This notebook follows a minibinder against an SRPBCC family protein from Chloroflexota.

Target sequence: MVEINREVIIDASLERIFVYLSKPGNLPDIWPSLILIKNERLLPNGGYSFQWEYKMFGMHFKGTGEYTHIVPNQWFTVTIKGNLESVITWTFRPNDGQTRVTFTIEYQTPLPILNRIGKMIIENMNEREADLILANLQAIFTGNQSKNR

Starting binder sequence: ETIEFDRSELETLLENLEEALEEFPADGEELQMLAAELTDDNGTIRYAVIVAMLEGYYYLNIIDEDKKIYEFEYTRDELEEFVEVIEEFLENN

Here is the predicted structure of the unmutated complex.
């Protein structure tokens, strides 16, 4: 079990950020390795199930995702199944008129042959990806608020 | 897009490619992956490599000091041919 936890402060309303991230179709815009999201279906809990395609090391991974626990304007989880499996948690907290957004991903390395060097490479790459995701998210909302304030 | 390995690096690359061909399960349904650091003749690590297999296709990724990734995809037959080329080069040089 490997866990990555990152956070960012965004100068935007918590509700706007929550709504943005609650729509899986928006995720390819901030998640560089995420090629596409398709076949979104609304679930009784207000979230979505969907299909995804992801590129890593030249390989295209595919699978499904589902928003599994949703607490409006506080946090939600997304369960990822398929060639890659993980649980993603997004957490939202007010922070002095801004929003603290926390991104947590928990994944396992289910590979029967993967040495310590390979685990380190994958962890470093995933940490960089998490940093890029949050930077891109911040840029979307900062771009909307960068006009002469 | 030219990568130049010294002899020590090429020998380590070869060993990892042979290990992938020998050890990754023949049914190929689950992602298989192994990695190594390539140490040059002077003892300097200039590259890391990842050799992976998914659904019967092999993937070679070479990561340089600047974290640039060079990606190559092979069928099993193509990878075996590549291994033979490396072996022949090492025998003749």
């Amino acid at each position: 079990m490997v866990e990555i936890n990152r956070e960012v402060i965004i100068d935007a309303s918590l509700e706007r950020i929550f709504v943005y991230l609650s729509k899986p179709g928006n995720l390819p815009d901030i998640w560089p390795s995420l090629i596409l999201i398709k076949n979104e279906r609304l679930l009784p809990n207000g979230g979505y199930s969907f299909q995804w395609e992801y590129k890593m090391f030249g390989m295209h991974f595919k699978g499904t995702g589902e928003y599994t626990h949703i607490v409006p304007n506080q946090w939600f989880t997304v369960t990822i199944k398929g060639n890659l499996e993980s649980v993603i948690t997004w957490t939202f907290r007010p922070n002095d008129g801004q929003t603290r957004v926390t991104f947590t991903i928990e994944y396992q390395t289910p590979l029967p042959i993967l040495n310590r060097i390979g685990k380190m490479i994958i962890e470093n790459m995933n940490e960089r990806e998490a940093d890029l995701i949050l930077a891109n998210l911040q840029a979307i909302f900062t771009g909307n608020q960068s006009k002469n304030r | 897009e030219t990568i130049e390995f010294d002899r020590s690096e090429l020998e380590t690359l070869l060993e990892n490619l042979e290990e992938a061909l020998e050890e990754f399960p023949a049914d190929g349904e689950e992602l298989q992956m192994l990695a190594a650091e390539l140490t040059d003749d002077n003892g300097t690590i200039r590259y890391a490599v990842i050799v992976a297999m998914l659904e019967g296709y092999y993937y070679l990724n070479i990561i340089d000091e600047d974290k640039k990734i060079y990606e190559f995809e092979y069928t099993r037959d193509e990878l075996e041919e590549f291994v033979e080329v490396i072996e022949e080069f090492l025998e003749n040089n």

The structures and the effects on binding described here are all computed by a structure prediction model, not measured, and real binding may differ.

## Mutant 1: tryptophan for Met33

Tryptophan in place of the binder's Met33 is predicted to diminish binding relative to the baseline, which at this point is the starting design. Met33 sits in the binder's first strand, where its flexible side chain lies against the target's Phe57, Leu111 and Ile122, a greasy pocket formed by two loops and a helix. For the mutant, the model gives no placement reliable enough to read contacts from. A likely reason is size: the broad, rigid indole may not fit where a slim methionine does. The baseline keeps Met33.

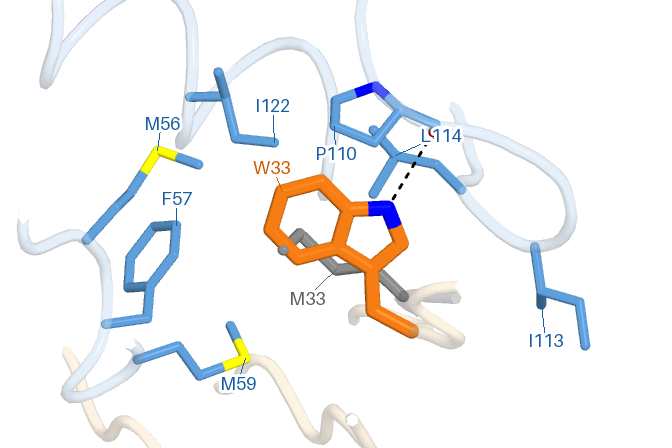
Tryptophan in place of Met33, with the old side chain in gray, the new one in orange and the target's Met56, Phe57, Met59, Pro110, Ile113, Leu114 and Ile122 in blue. Only one of the repeated predictions is pictured each time, with dashes for its possible hydrogen bonds; a bond that most other predictions lack is treated as absent in the text.

## Mutant 2: leucine for Ile50

Leucine in place of Ile50 is predicted to boost binding. This residue lies in the binder's second strand and touches the target's Phe57 and Ile121 both before and after the change. Leucine and isoleucine are equally greasy and have the same number of atoms, differing only in where the chain branches. The contacts therefore don't explain the gain; a slightly better fit of the leucine shape is possible, but that is a guess. Leu50 joins the baseline.

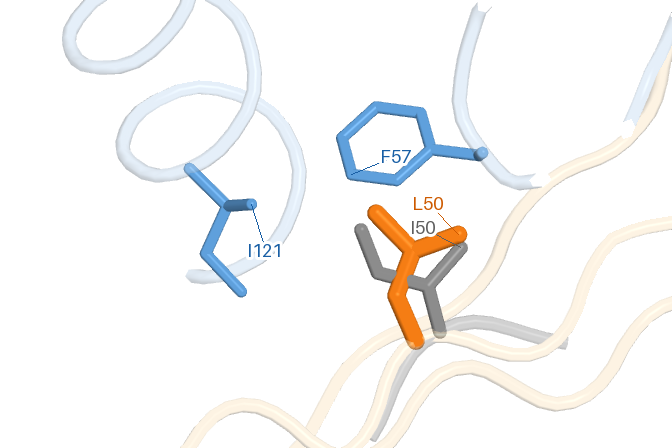
Leucine in place of Ile50, shown with the target's Phe57 and Ile121.

## Mutant 3: lysine for Glu23 and phenylalanine for Leu31

With lysine in place of Glu23 and phenylalanine in place of Leu31, binding is predicted to diminish strongly. Glu23, in the binder's first helix, makes only marginal contact with the target's Ile113, and Lys23 rests against it more fully. Leu31, in a loop, touches the target's Met59, Phe61 and Leu111; Phe31 keeps the first two but exchanges Leu111 for Pro110. Elsewhere, the binder's Glu71 loses its side-chain hydrogen bond to the backbone of the target's Gly58. Lysine's charge probably gains little from greasy Ile113, but this pair alone cannot divide the blame. Neither change is kept.

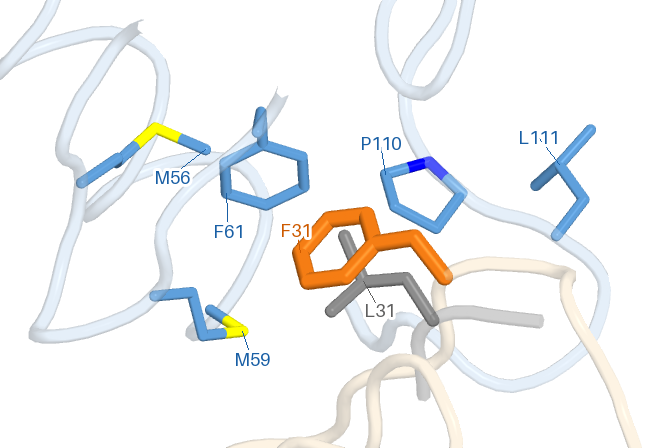
Phenylalanine in place of Leu31, from the double mutant, shown with the target's Met56, Met59, Phe61, Pro110 and Leu111.

## Mutant 4: phenylalanine for Leu31

Phenylalanine in place of Leu31, now on its own, is also predicted to diminish binding, though less severely than the pair. The contacts shift as before: Met59 and Phe61 stay, Pro110 replaces Leu111, and Glu71 again loses its hydrogen bond to Gly58's backbone. The larger ring may disturb its surroundings enough to cost more than it adds. Since this change accounts for a loss by itself, the deeper loss of the pair suggests that Lys23 does further harm, at least alongside Phe31. The baseline keeps Leu31.

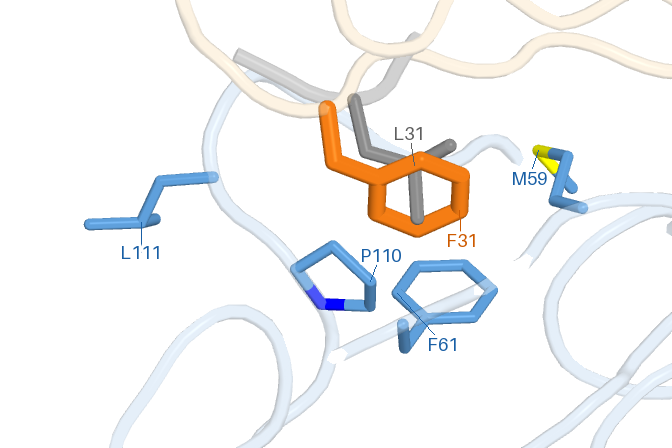
Phenylalanine in place of Leu31 as a single change, shown with the target's Met59, Phe61, Pro110 and Leu111.

## Mutant 5: isoleucine for Ala48

Isoleucine in place of Ala48 is predicted to diminish binding. Ala48 is a second-strand residue that only grazes the target's Ile121, and the larger isoleucine makes a proper greasy contact there. On contacts alone this looks like a gain, so they don't account for the result. One possibility is that the added bulk crowds a spot that suits a small residue. Ala48 stays.

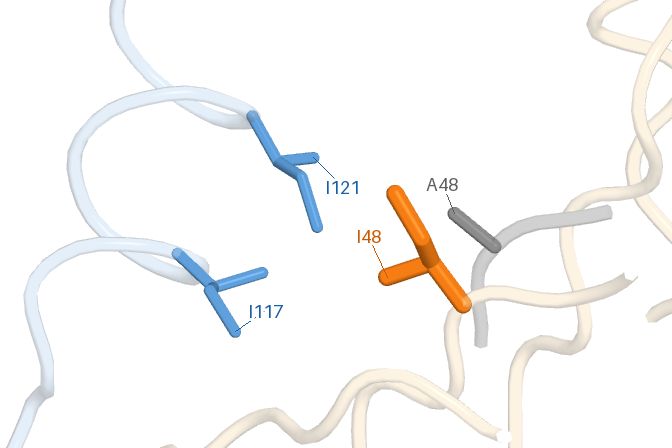
Isoleucine in place of Ala48, shown with the target's Ile117 and Ile121.

## Mutant 6: tryptophan for Lys67

Tryptophan in place of Lys67 is predicted to boost binding. In the binder's fourth strand, Lys67 has only a marginal contact with the target's Arg128, and both side chains are positively charged. Trp67 instead lies across four residues of the target's helix: Ile121, Asn124, Met125 and Arg128. Nearby, the binder's Ile69 gains contact with Met125, while its Leu54 loses contact with Phe61. The gain probably comes from a large aromatic surface covering a stretch of helix that lysine leaves mostly bare. Trp67 joins Leu50 in the baseline.

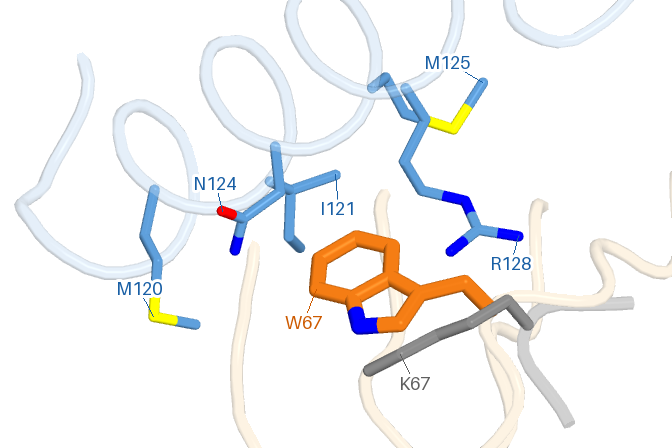
Tryptophan in place of Lys67, shown with the target's Met120, Ile121, Asn124, Met125 and Arg128.

## Mutant 7: tyrosine for Glu71

Tyrosine in place of Glu71 is predicted to diminish binding. In the baseline, this fourth-strand glutamate forms a salt bridge with the target's Lys55, and its side chain hydrogen-bonds to the backbone of Gly58. Tyr71 gives up both and rests against Phe57 and Gly58 instead, while the binder's Phe24 gains contact with Ile113. The new contacts apparently don't repay the loss of a negative charge facing a lysine. Glu71 is retained.

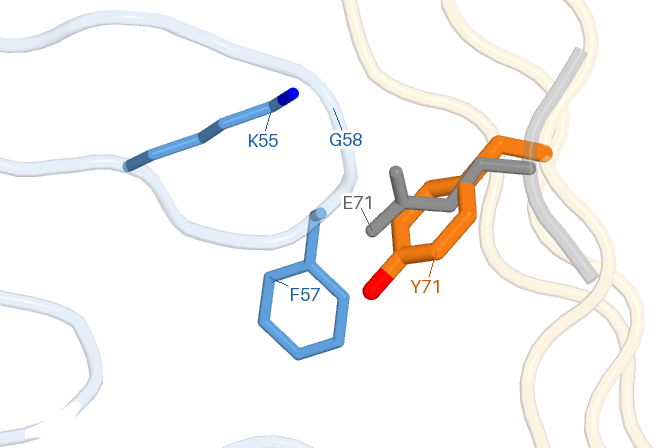
Tyrosine in place of Glu71, shown with the target's Lys55, Phe57 and Gly58.

## Mutant 8: isoleucine for Tyr59

Isoleucine in place of Tyr59 is predicted to diminish binding. Tyr59, in the binder's third strand, lies against the target's Gly58 and Met59, and Ile59 touches the same two residues. Other contacts even appear: Phe24 with Ile113, and both Glu30 and Gln32 with Pro112. The contact list thus gives no direct explanation. What isoleucine lacks is tyrosine's aromatic ring and hydroxyl, and losing them may weaken the contact that remains. Tyr59 stays in the baseline.

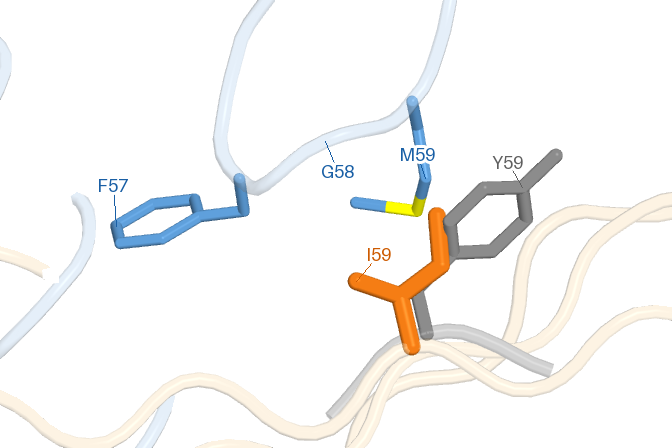
Isoleucine in place of Tyr59, shown with the target's Phe57, Gly58 and Met59.

## Mutant 9: leucine for Ala35

Leucine in place of Ala35 is predicted to diminish binding strongly. Ala35 sits in the first strand, where its backbone hydrogen-bonds to the target's Asn115 and its small methyl group touches Ile117. The model offers no dependable pose for the mutant, so the fate of these contacts is unknown. Leucine is just as compatible with a greasy neighbor, which points to size as the likelier problem: the strand may run too close to the target here for a longer side chain. Ala35 remains.

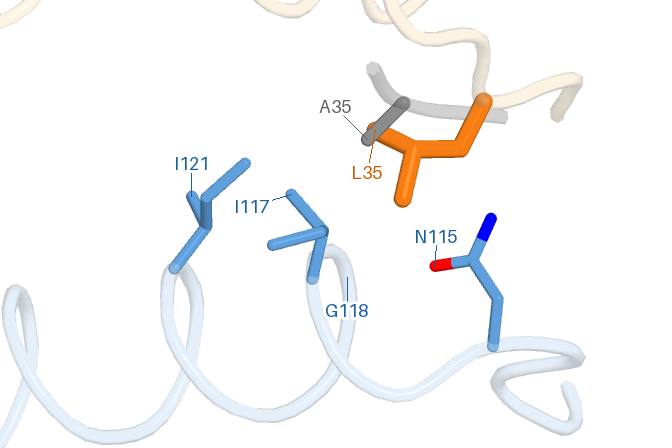
Leucine in place of Ala35, shown with the target's Asn115, Ile117, Gly118 and Ile121.

## Mutant 10: arginine for Glu71

Arginine in place of Glu71 is predicted to diminish binding strongly, a heavier loss than tyrosine causes at the same position. The baseline's glutamate pairs with the target's Lys55 and hydrogen-bonds to Gly58's backbone. No trustworthy pose emerges for the arginine mutant, so its own contacts can't be described. The charge reversal offers a plausible reason: a positive side chain would face a positive lysine. The baseline still carries Glu71.

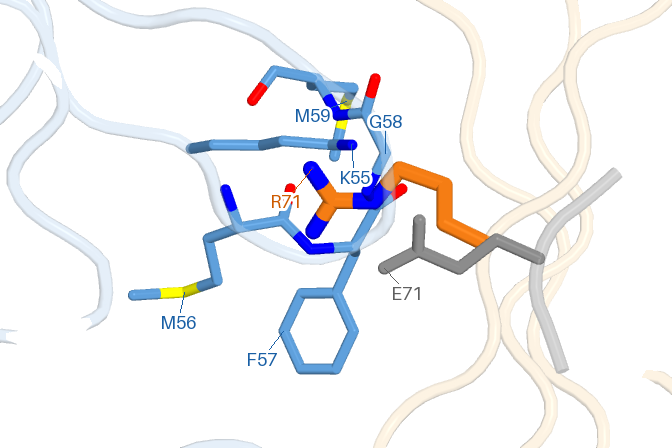
Arginine in place of Glu71, laid onto the earlier design's pose, shown with the target's Lys55, Met56, Phe57, Gly58 and Met59.

## Mutant 11: leucine for Tyr59 and tyrosine for Asp66

With leucine in place of Tyr59 and tyrosine in place of Asp66, binding is predicted to diminish strongly. Leu59 still touches the target's Gly58 and Met59, as Tyr59 does. In the loop before the fourth strand, Tyr66 has no more than the marginal contact with Arg128 that Asp66 has, and the binder's Met33 gains Ile113. The contacts leave the size of the loss unexplained. Losing the aromatic ring at position 59 may contribute, as with isoleucine there, but the share due to Tyr66 is unknown. Both changes are dropped.

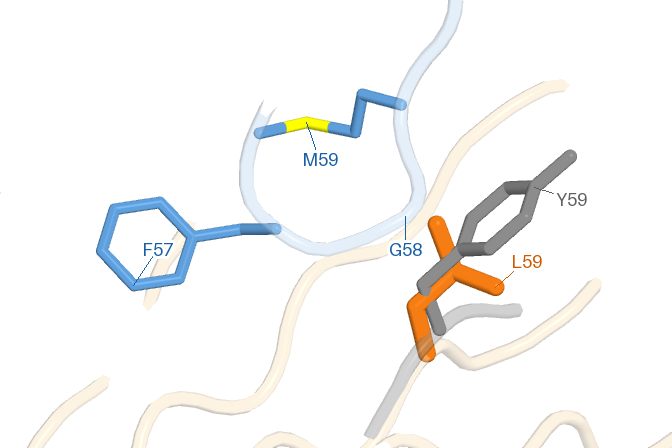
Leucine in place of Tyr59, from the double mutant, shown with the target's Phe57, Gly58 and Met59.

## Mutant 12: phenylalanine for Met33

Phenylalanine in place of Met33 is predicted to diminish binding strongly. In the current baseline, Met33 touches the target's Phe57, Leu111 and Leu114. The mutant's pose is too uncertain to show what replaces them. Phenylalanine is greasy enough for this pocket, so its stiff ring may be the difficulty, a reading that also fits the loss with tryptophan. The flexible methionine is kept.

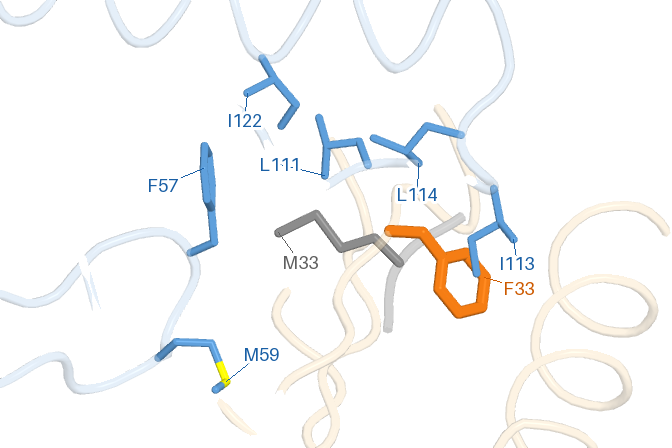
Phenylalanine in place of Met33, shown with the target's Phe57, Met59, Leu111, Ile113, Leu114 and Ile122.

## Mutant 13: valine for Ile69

Valine in place of Ile69 is predicted to leave binding about the same. In the fourth strand, Ile69 touches the target's Phe57 and Met125; Val69 keeps Met125 but no longer reaches Phe57. Valine is only one carbon smaller and just as greasy, which may be why the lost contact costs so little. With no clear gain to carry forward, Ile69 stays in the baseline.

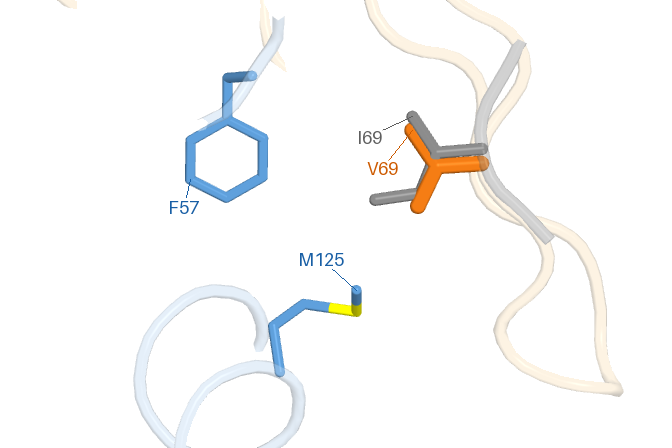
Valine in place of Ile69, shown with the target's Phe57 and Met125.

## Mutant 14: aspartate for Tyr59

Aspartate in place of Tyr59 is predicted to diminish binding strongly. The baseline tyrosine covers the target's Gly58 and Met59, whereas the aspartate mutant has no pose firm enough to interpret. A short, negatively charged side chain is a poor substitute for an aromatic ring beside greasy Met59, and that mismatch is the probable cause. The baseline is unchanged, with Tyr59 in place.

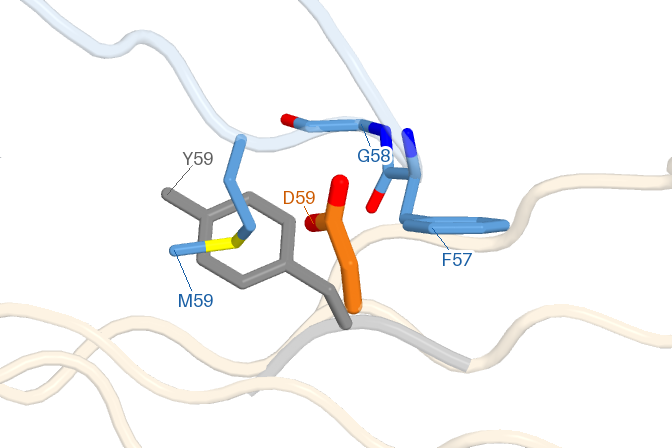
Aspartate in place of Tyr59, shown with the target's Phe57, Gly58 and Met59.

## Mutant 15: phenylalanine for Leu54 and lysine for Ile69

With phenylalanine in place of Leu54 and lysine in place of Ile69, binding is predicted to improve. In the second strand, Leu54 touches only the target's Met59, while Phe54 reaches both Met59 and Phe61. In the fourth strand, Lys69 keeps Ile69's contacts with Phe57 and Met125, which the carbon chain of a lysine can plausibly provide. The wider aromatic contact at position 54 is a reasonable source of the gain, but the changes arrive together and neither can be credited alone. Both enter the baseline.

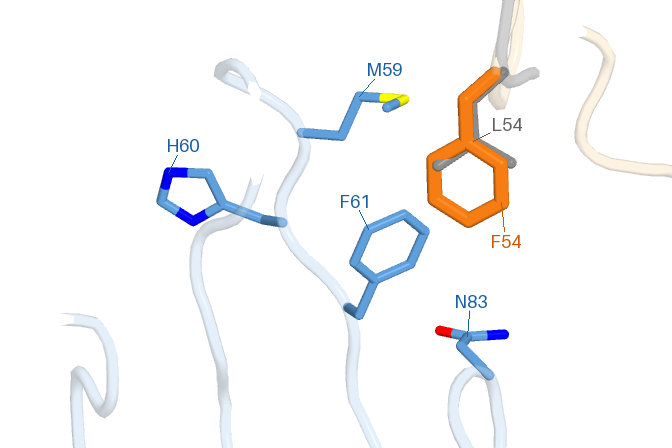
Phenylalanine in place of Leu54, from the double mutant, shown with the target's Met59, His60, Phe61 and Asn83.

## Mutant 16: glutamate for Leu31 and arginine for Asp66

With glutamate in place of Leu31 and arginine in place of Asp66, binding is predicted to diminish. Leu31 touches the target's Met59, Phe61 and Pro110 in the current baseline; Glu31 loses all three and only skims Leu111 and Pro112. Arg66 stays at the margin of Arg128, as Asp66 does. Gln32 gains contact with Leu114, and Met33 forms backbone-to-backbone hydrogen bonds with Pro112 and Leu114, yet the loss stands. A charged side chain in a greasy patch is a likely cause, though Arg66 may contribute. Neither change is kept.

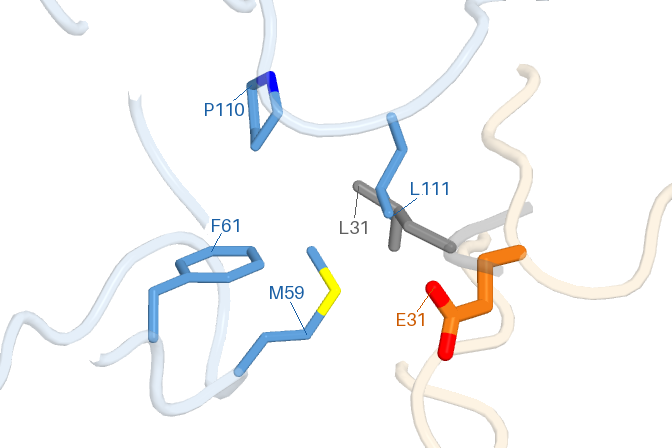
Glutamate in place of Leu31, shown with the target's Met59, Phe61, Pro110 and Leu111.

## The final design

The best design carries Leu50, Phe54, Trp67 and Lys69, and its predicted binding is far better than that of the starting design.

Final binder sequence: ETIEFDRSELETLLENLEEALEEFPADGEELQMLAAELTDDNGTIRYAVLVAMFEGYYYLNIIDEDWKKYEFEYTRDELEEFVEVIEEFLENN

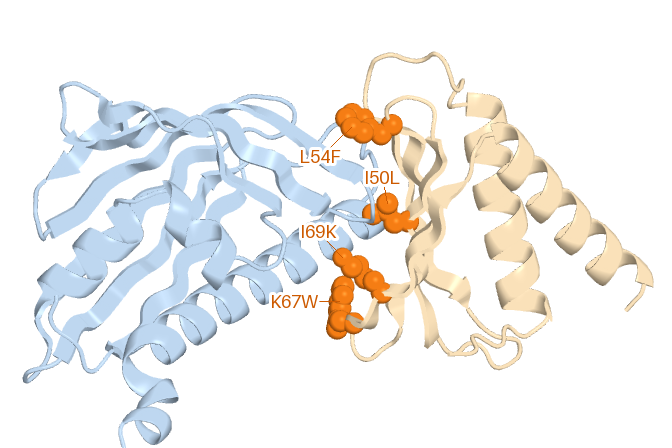
The whole final complex, with the target in pale blue, the binder in pale orange and the side chains that differ from the start as orange spheres.

## What this target wants from a binder

The predictions favor a mostly greasy strand surface against the target's Phe57, Met59 and Phe61 and the helix running from Ile117 to Arg128. Position 67 suits a broad aromatic that covers the helix, the clearest single gain. Position 50 suits leucine, for reasons the contacts don't show. Phenylalanine at 54 and lysine at 69 are favored as a pair, and 69 also tolerates valine about as well as isoleucine.

Other positions are best left alone. Position 59 favors tyrosine over isoleucine or aspartate, and probably over leucine. Position 31 favors leucine over phenylalanine, and probably over glutamate. Position 33 favors methionine over bulky aromatics, while 35 and 48 favor alanine over larger side chains. At 71, glutamate is favored over tyrosine and arginine; its pairing with Lys55 is absent from the final model's main contacts, so that explanation remains tentative.

The things to avoid are extra bulk where the strands seem tightly fitted, charge placed against the greasy patch without a partner, and a positive side chain facing Lys55. A new contact is not enough in itself: several mutants gain contacts and are still predicted to bind less well.